Mutating a minibinder against an Hsp90 ATPase activator homologue

The target is the Activator of Hsp90 ATPase homologue 1/2-like C-terminal domain-containing protein from Pseudonocardiaceae.

Target sequence: MRGEAGLTEDGRFALRFERRFAHPREKVWRALTERDQLRAWFVQILDYDRSRLEFTEGASLAFVPTAGAAGVGTVVRADRPRLLEYTWDGETLRFELLADGEDACTLVFTNIVDDEATGSAVAPGWEAGLELLAAFLDGAR

Starting binder sequence: FENEKYYVKTYLEISKDGKYILVRQPLYDKETGELVYEAVAKIPVEKNSEEVLLNVIFMNIRDLLKKAR

Predicted complex (target, then binder):
Amino acid sequence: MRGEAGLTEDGRFALRFERRFAHPREKVWRALTERDQLRAWFVQILDYDRSRLEFTEGASLAFVPTAGAAGVGTVVRADRPRLLEYTWDGETLRFELLADGEDACTLVFTNIVDDEATGSAVAPGWEAGLELLAAFLDGAR
Amino acid sequence: FENEKYYVKTYLEISKDGKYILVRQPLYDKETGELVYEAVAKIPVEKNSEEVLLNVIFMNIRDLLKKAR
Repeated sequence: MRGEAGLTEDGRFALRFERRFAHPREKVWRALTERDQLRAWFVQILDYDRSRLEFTEGASLAFVPTAGAAGVGTVVRADRPRLLEYTWDGETLRFELLADGEDACTLVFTNIVDDEATGSAVAPGWEAGLELLAAFLDGAR
Repeated sequence: FENEKYYVKTYLEISKDGKYILVRQPLYDKETGELVYEAVAKIPVEKNSEEVLLNVIFMNIRDLLKKAR
């Protein structure tokens, strides 16, 4: 099993994270898609009151930080509860939920970014974010 | 944080009203020493955790690097 970074075919840089959660896929799906739940764990520089985060295939997304210019994206896939994929300023975020019985799942998160320098910066951020996700899920119904 | 072209310093301070941790991160050009851009974020003190701080710090650095390109 490889949970590490590498160049994509088009020369960008892919990060891959894998996490098992003792929670059903539907619970994790809500944490990935509901604005009030994303606020607890997702990118913590965003203003969740001003961002537009509705994950319907083909929908436009707005990633509004607390300071600075907004980013934009598009929902590429929303196959509930298995696969969510969207873009953020040309970068890719892909979340895949693999069932592990009725009470657990494995998240495979792939982030494709512009280059290795960006990847080096986001990797520890995502590690911290995935710890926040685990803590949120453990405290939520 | 440092790469071949830039370095980032990180400053943490409490807001005057005591309600927020302010995270200020100037990005400097290594060759000239000049300030290129500065990212600022704030974290409510009740949300202050190591994981929240790390996520803020490194996502701000991502944003700084994209702006510097």

Every structure and binding effect described here is a computer prediction rather than a measurement.

Design 1. We begin with two binder mutations, N55->G and N60->M, which together are predicted to impair binding severely. Both sit in the binder's helix, where N55 hydrogen-bonds to the backbone of target Q44 and G125, and N60 only grazes target I45. The mutant cannot be placed reliably on the target. Glycine removes the bonding side chain and tends to loosen helices, a plausible cause, though methionine may contribute. The starting binder remains the current lead.

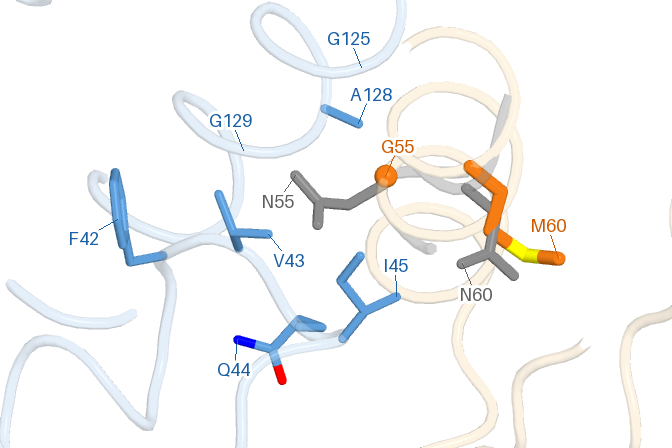
N55->G and N60->M, with old side chains in gray, new ones in orange, and target residues, including Q44, I45 and G125, in blue. The close-ups each come from a single predicted structure, whose polar contacts are dashed; the text counts only contacts that most of the models share.

Design 2. Next come S49->N in a loop and F58->A in the helix, and the pair is predicted to improve binding. Either residue at 49 just brushes target L132. F58 rests against target A121 and P124, whereas alanine hardly reaches the surface. Meanwhile, binder A41 and L54 gain packing on target I45 and A128, respectively, and binder K42 forms a backbone hydrogen bond to target T66. Perhaps removing the ring lets the binder settle more comfortably, but neither mutation is tested alone. Both carry forward in the current lead.

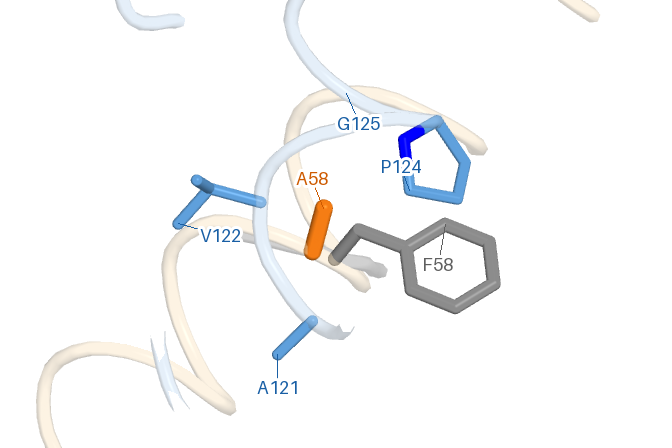
F58->A beside target A121, V122, P124 and G125.

Design 3. For I61->Y with K66->H, both in the helix, the predicted effect is negative. Tyrosine keeps isoleucine's contact with target A121. K66, however, forms salt bridges with target E91 and D114 and a hydrogen bond to the backbone of target D89, while histidine merely skims D114. This acidic patch probably prefers a long, positive side chain to a shorter, mostly uncharged one.

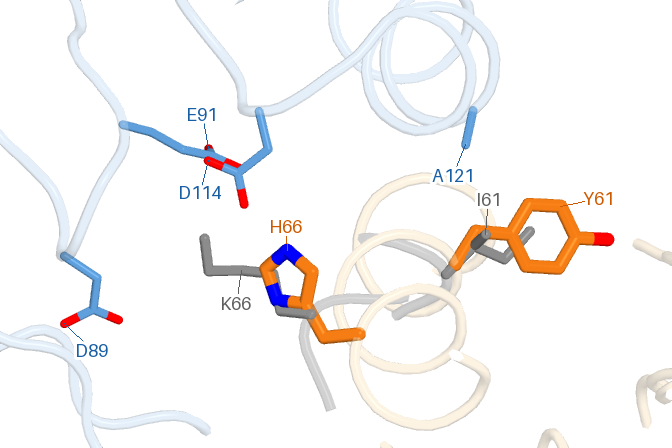
K66->H and I61->Y with target D89, E91, D114 and A121.

Design 4. Combining F1->Y at the binder's N-terminus with I61->V is predicted to be very harmful. Both positions still lie against target A121, and the tyrosine even adds a hydrogen bond to the backbone of target A117, although binder L65 loses its packing there. These modest shifts do not explain so large a penalty.

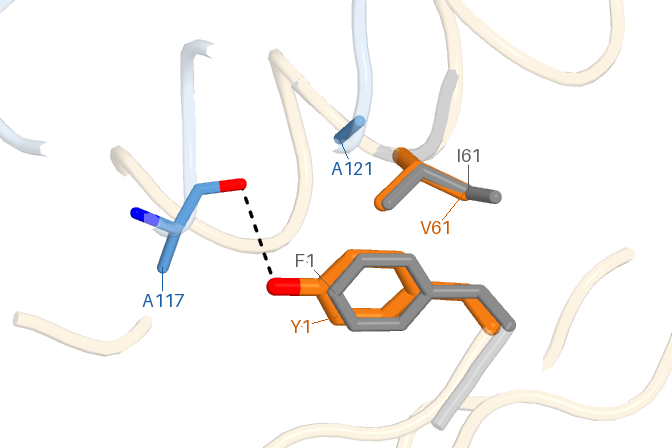
F1->Y and I61->V near target A117 and A121.

Design 5. The helix mutations V56->I and A58->K are predicted to be strongly deleterious. In the current lead, V56 sits against target Q44 and I45, and A58 lightly touches target A121, V122 and G125. No trustworthy arrangement emerges for the mutant. Added bulk at either position could crowd the interface, and lysine also brings a charge toward a largely nonpolar surface.

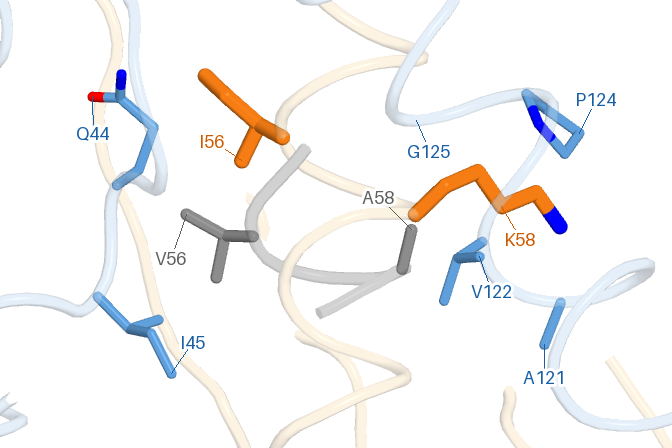
V56->I and A58->K among target Q44, I45, A121, V122 and G125.

Design 6. Now we try K42->S in the third strand and K47->H in a loop, a combination predicted to impair binding. Position 42 loses its backbone hydrogen bond to target T66. Histidine preserves K47's hydrogen bond to target Q44 but drops the one to the backbone of target R39. Binder A41 and L65 also lose packing. Which of these losses matters, if any, is unclear.

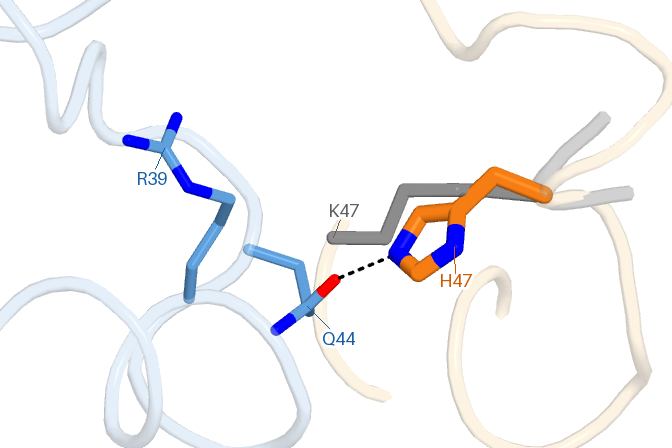
K47->H alongside target R39 and Q44.

Design 7. With N55->Q and M59->W, in the middle of the helix, the predicted effect is strongly negative. Glutamine hydrogen-bonds to the backbone of target W41, F42 and Q44, giving up asparagine's bond to target G125. Tryptophan retains methionine's packing on target V43, I45 and W126 and also reaches target W88 and V122. Yet binder A41, K42 and L54 all lose contacts. The larger side chains may make their local gains at the expense of the overall fit.

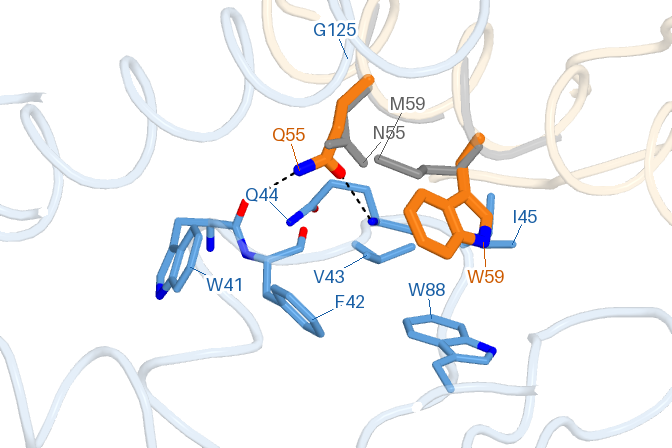
N55->Q and M59->W amid target W41, F42, V43, Q44, I45, W88 and G125.

Design 8. Placing prolines in the helix, E51->P and D63->P, is predicted to be harmful. Locally, little changes: position 51 still meets target A128 and L132, and position 63 still grazes target I45. Elsewhere, some packing is gained, but binder K42 and K47 lose hydrogen bonds to target T66 and R39, respectively. Proline cannot donate a helical backbone hydrogen bond, so distortion is a reasonable suspicion, especially at 63, well inside the helix.

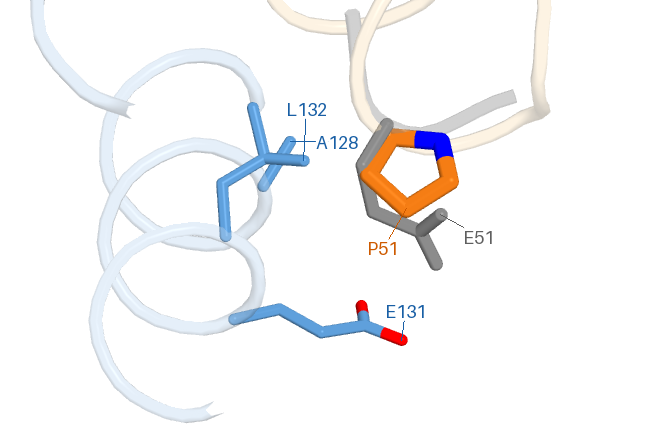
E51->P next to target A128, E131 and L132.

Design 9. V40->Y in the third strand, together with E51->D, is predicted to be neutral. Tyrosine, like valine, makes only glancing contact with target A67. Aspartate keeps the packing on target A128 and L132 and adds target E131. The contacts of binder A41 and K42 disappear while binder F1 and N3 pick up target A117, suggesting that those strand contacts are dispensable. We keep the current lead.

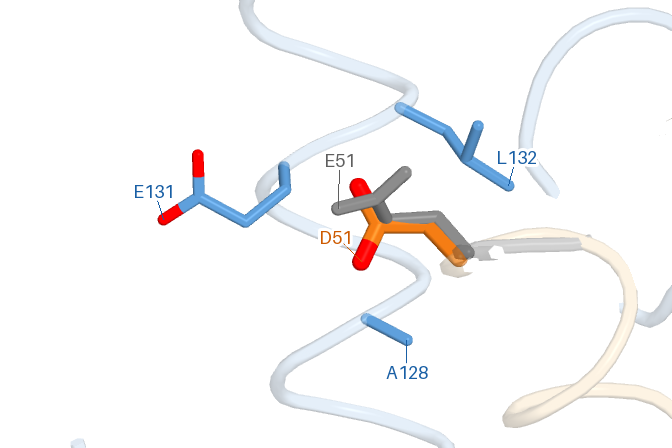
E51->D with target A128, E131 and L132.

Design 10. Here E51->D is paired with K47->I, and the result is predicted to be harmless, though no improvement. Aspartate again lies against target A128 and L132. Isoleucine makes no lasting contact, so K47's hydrogen bonds to target R39 and Q44 vanish. They seem to be optional, which hints that design 6 suffers from K42->S or from something particular to histidine. Neither mutation is retained.

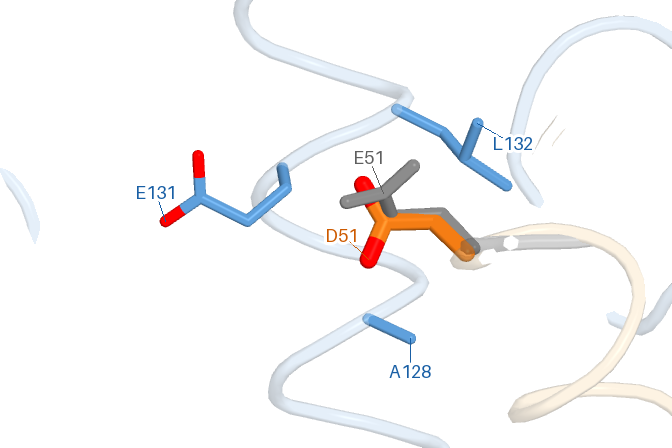
E51->D facing target A128, E131 and L132.

Design 11. V40->R and N60->L are predicted to impair binding greatly. The original residues only skim the target, V40 at its A67 and N60 at its I45, yet the mutant has no dependable bound structure. The contacts offer no explanation. As in design 1, though, N60 becomes hydrophobic, so its small polar side chain might matter to the binder's shape or positioning.

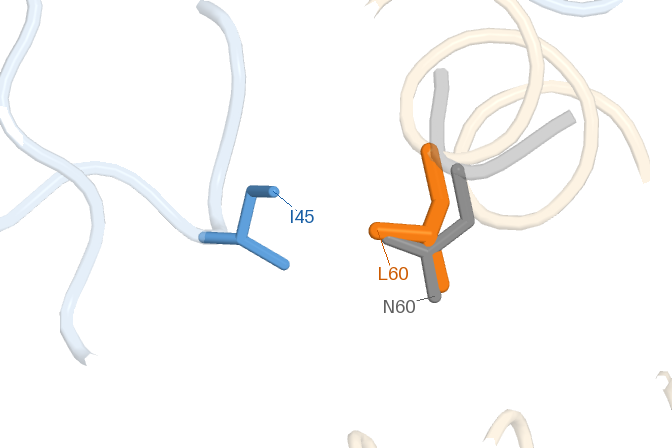
N60->L beside target I45.

Design 12. Adjacent tryptophans, from M59->W and N60->W, are predicted to be highly deleterious. W59 again extends to target W88 and V122, and W60 presses against target I45 and A67. At the same time, binder A41 loses its packing, and binder K42 and K47 lose hydrogen bonds. As in design 7, the likely lesson is that extra bulk near target I45 disturbs how the whole binder sits.

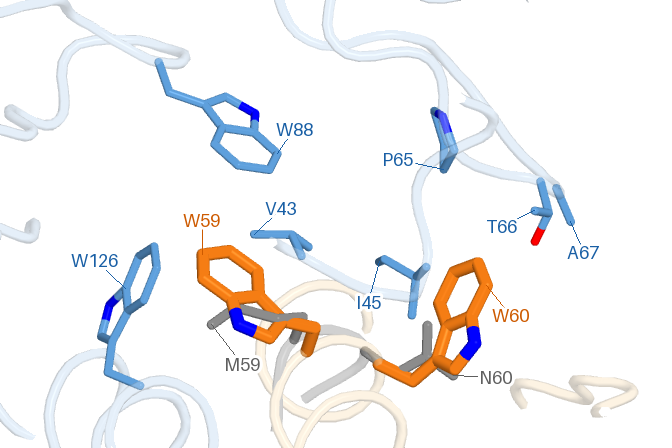
M59->W and N60->W with target V43, I45, A67, W88 and W126.

Design 13. The predicted effect of A58->L with N60->E is sharply negative. Leucine reaches target P124 and G125, while glutamate stays in marginal contact with target I45. Farther along the helix, binder R62 loses packing on target W88, binder L65 leaves target A117, and binder K66 loses its hydrogen bond to target D89. Bulk at 58 may shift the helix, consistent with design 2, but replacing N60 is an equally credible cause.

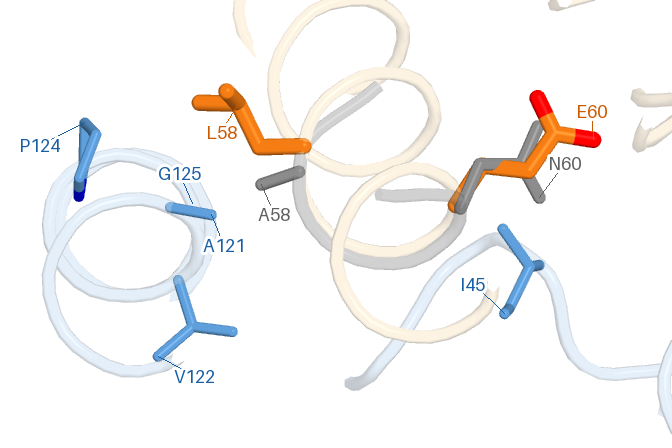
A58->L and N60->E near target I45, A121, P124 and G125.

Design 14. We turn to A41->S in the third strand and R62->I in the helix, predicted to be very harmful together. Serine retains only a trace of alanine's contact with target I45. R62 lies against target W88 and V122 while forming salt bridges with target D89 and E91. Isoleucine packs against target T118, A121 and V122 but cannot pair with the acids. That missing charge probably accounts for part of the damage, although serine's share is unknown.

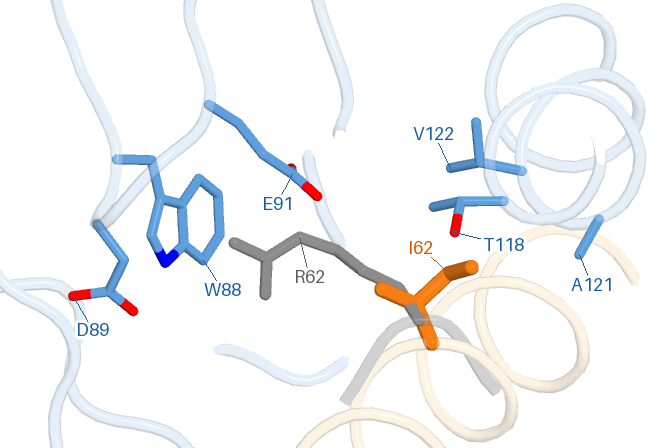
R62->I among target W88, D89, E91, T118, A121 and V122.

Design 15. F1->N with I61->F is predicted to be neutral. Asparagine gives up F1's contact with target A121, while the phenylalanine at 61 maintains its own packing there. An aromatic N-terminus therefore appears unnecessary, at least with F61 present. Tolerance of this ring also makes K66->H the likelier culprit in design 3. The current lead is unchanged.

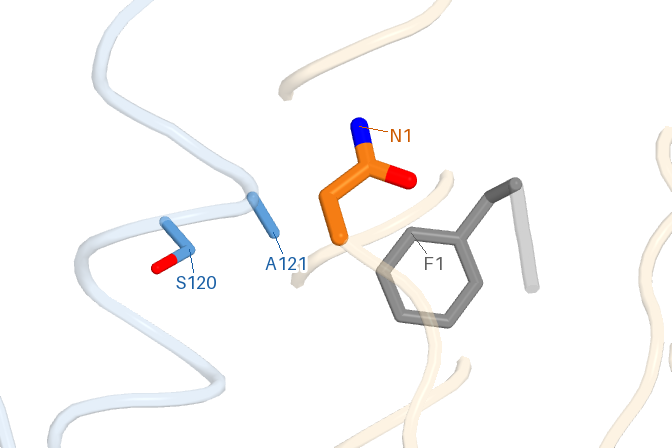
F1->N near target S120 and A121, with the old binder superimposed on the new pose.

Design 16. R62->Q and, at the binder's C-terminus, R69->P are predicted to impair binding substantially. Glutamine still touches target V122 and hydrogen-bonds to target E91, but the salt bridges are gone. Proline abandons R69's salt bridge with target D114. Together with design 14, this suggests that the acidic patch needs positive charge, for which a neutral hydrogen bond is a poor substitute.

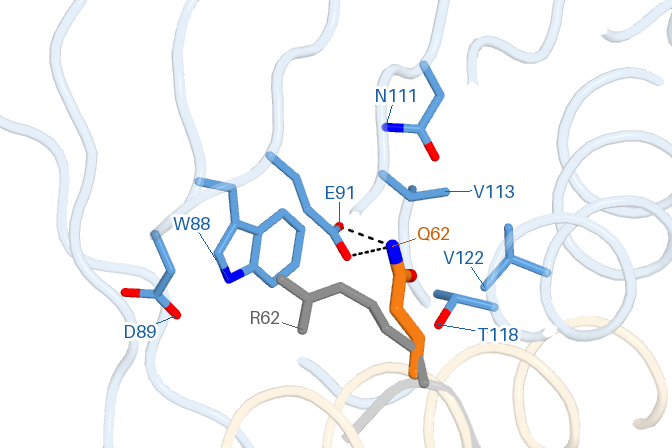
R62->Q with target W88, D89, E91 and V122.

Design 17. N48->Y in a loop and E51->L early in the helix are predicted to be beneficial. Neither residue at 48 contacts the target consistently. Leucine keeps the packing on target A128 and L132 and adds target E131. Aspartate reaches the same residues in design 9 without predicted benefit, so the gain may come from covering this patch with a nonpolar side chain and removing a negative charge near target E131. An indirect contribution from Y48 remains possible. Both mutations join the current lead.

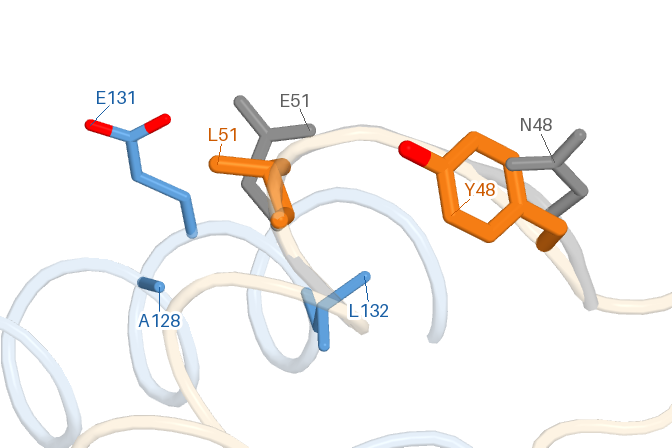
E51->L and N48->Y with target A128, E131 and L132.

Design 17 is the best overall. It carries N48->Y, S49->N, E51->L and F58->A, has a confidently modelled interface, and is predicted to bind far better than the starting binder.

Final binder sequence: FENEKYYVKTYLEISKDGKYILVRQPLYDKETGELVYEAVAKIPVEKYNELVLLNVIAMNIRDLLKKAR

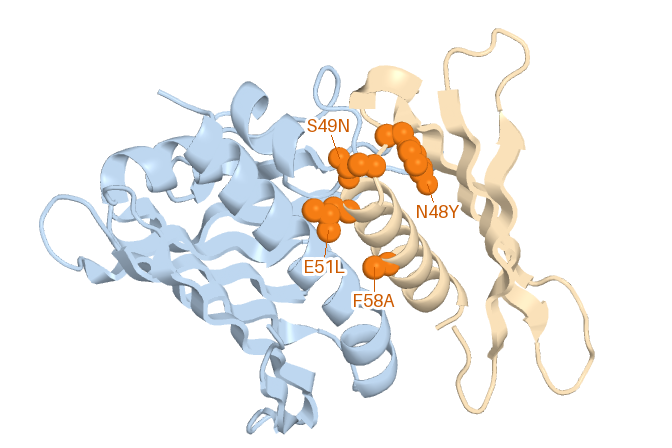
The whole final complex, with the target in pale blue, the binder in pale orange, and side chains that differ from the start as orange spheres.

So what does this target want? The predictions favor a closely seated helix with positive charge toward its C-terminal end. Binder R62 pairs with target D89 and E91, and binder K66 with target E91 and D114, so both positions appear to need long, basic side chains. In the middle, the favored residues are a short amide, N55, bonding to the target's backbone, and moderately sized hydrophobic residues, V56 and M59, around target V43, I45 and W126. The best design also has a small alanine at 58 and a nonpolar leucine at 51, beside target A128 and L132. Binder positions 1, 40, 47 and 61 tolerate some replacements.

Because the mutations come in pairs, these individual preferences are inferences. With that caution, the predictions favor keeping binder N60 and avoiding helical prolines, loss of charge at 62 or 66, and extra bulk at 55, 56, 58 or 59, even when the larger side chain touches more of the target.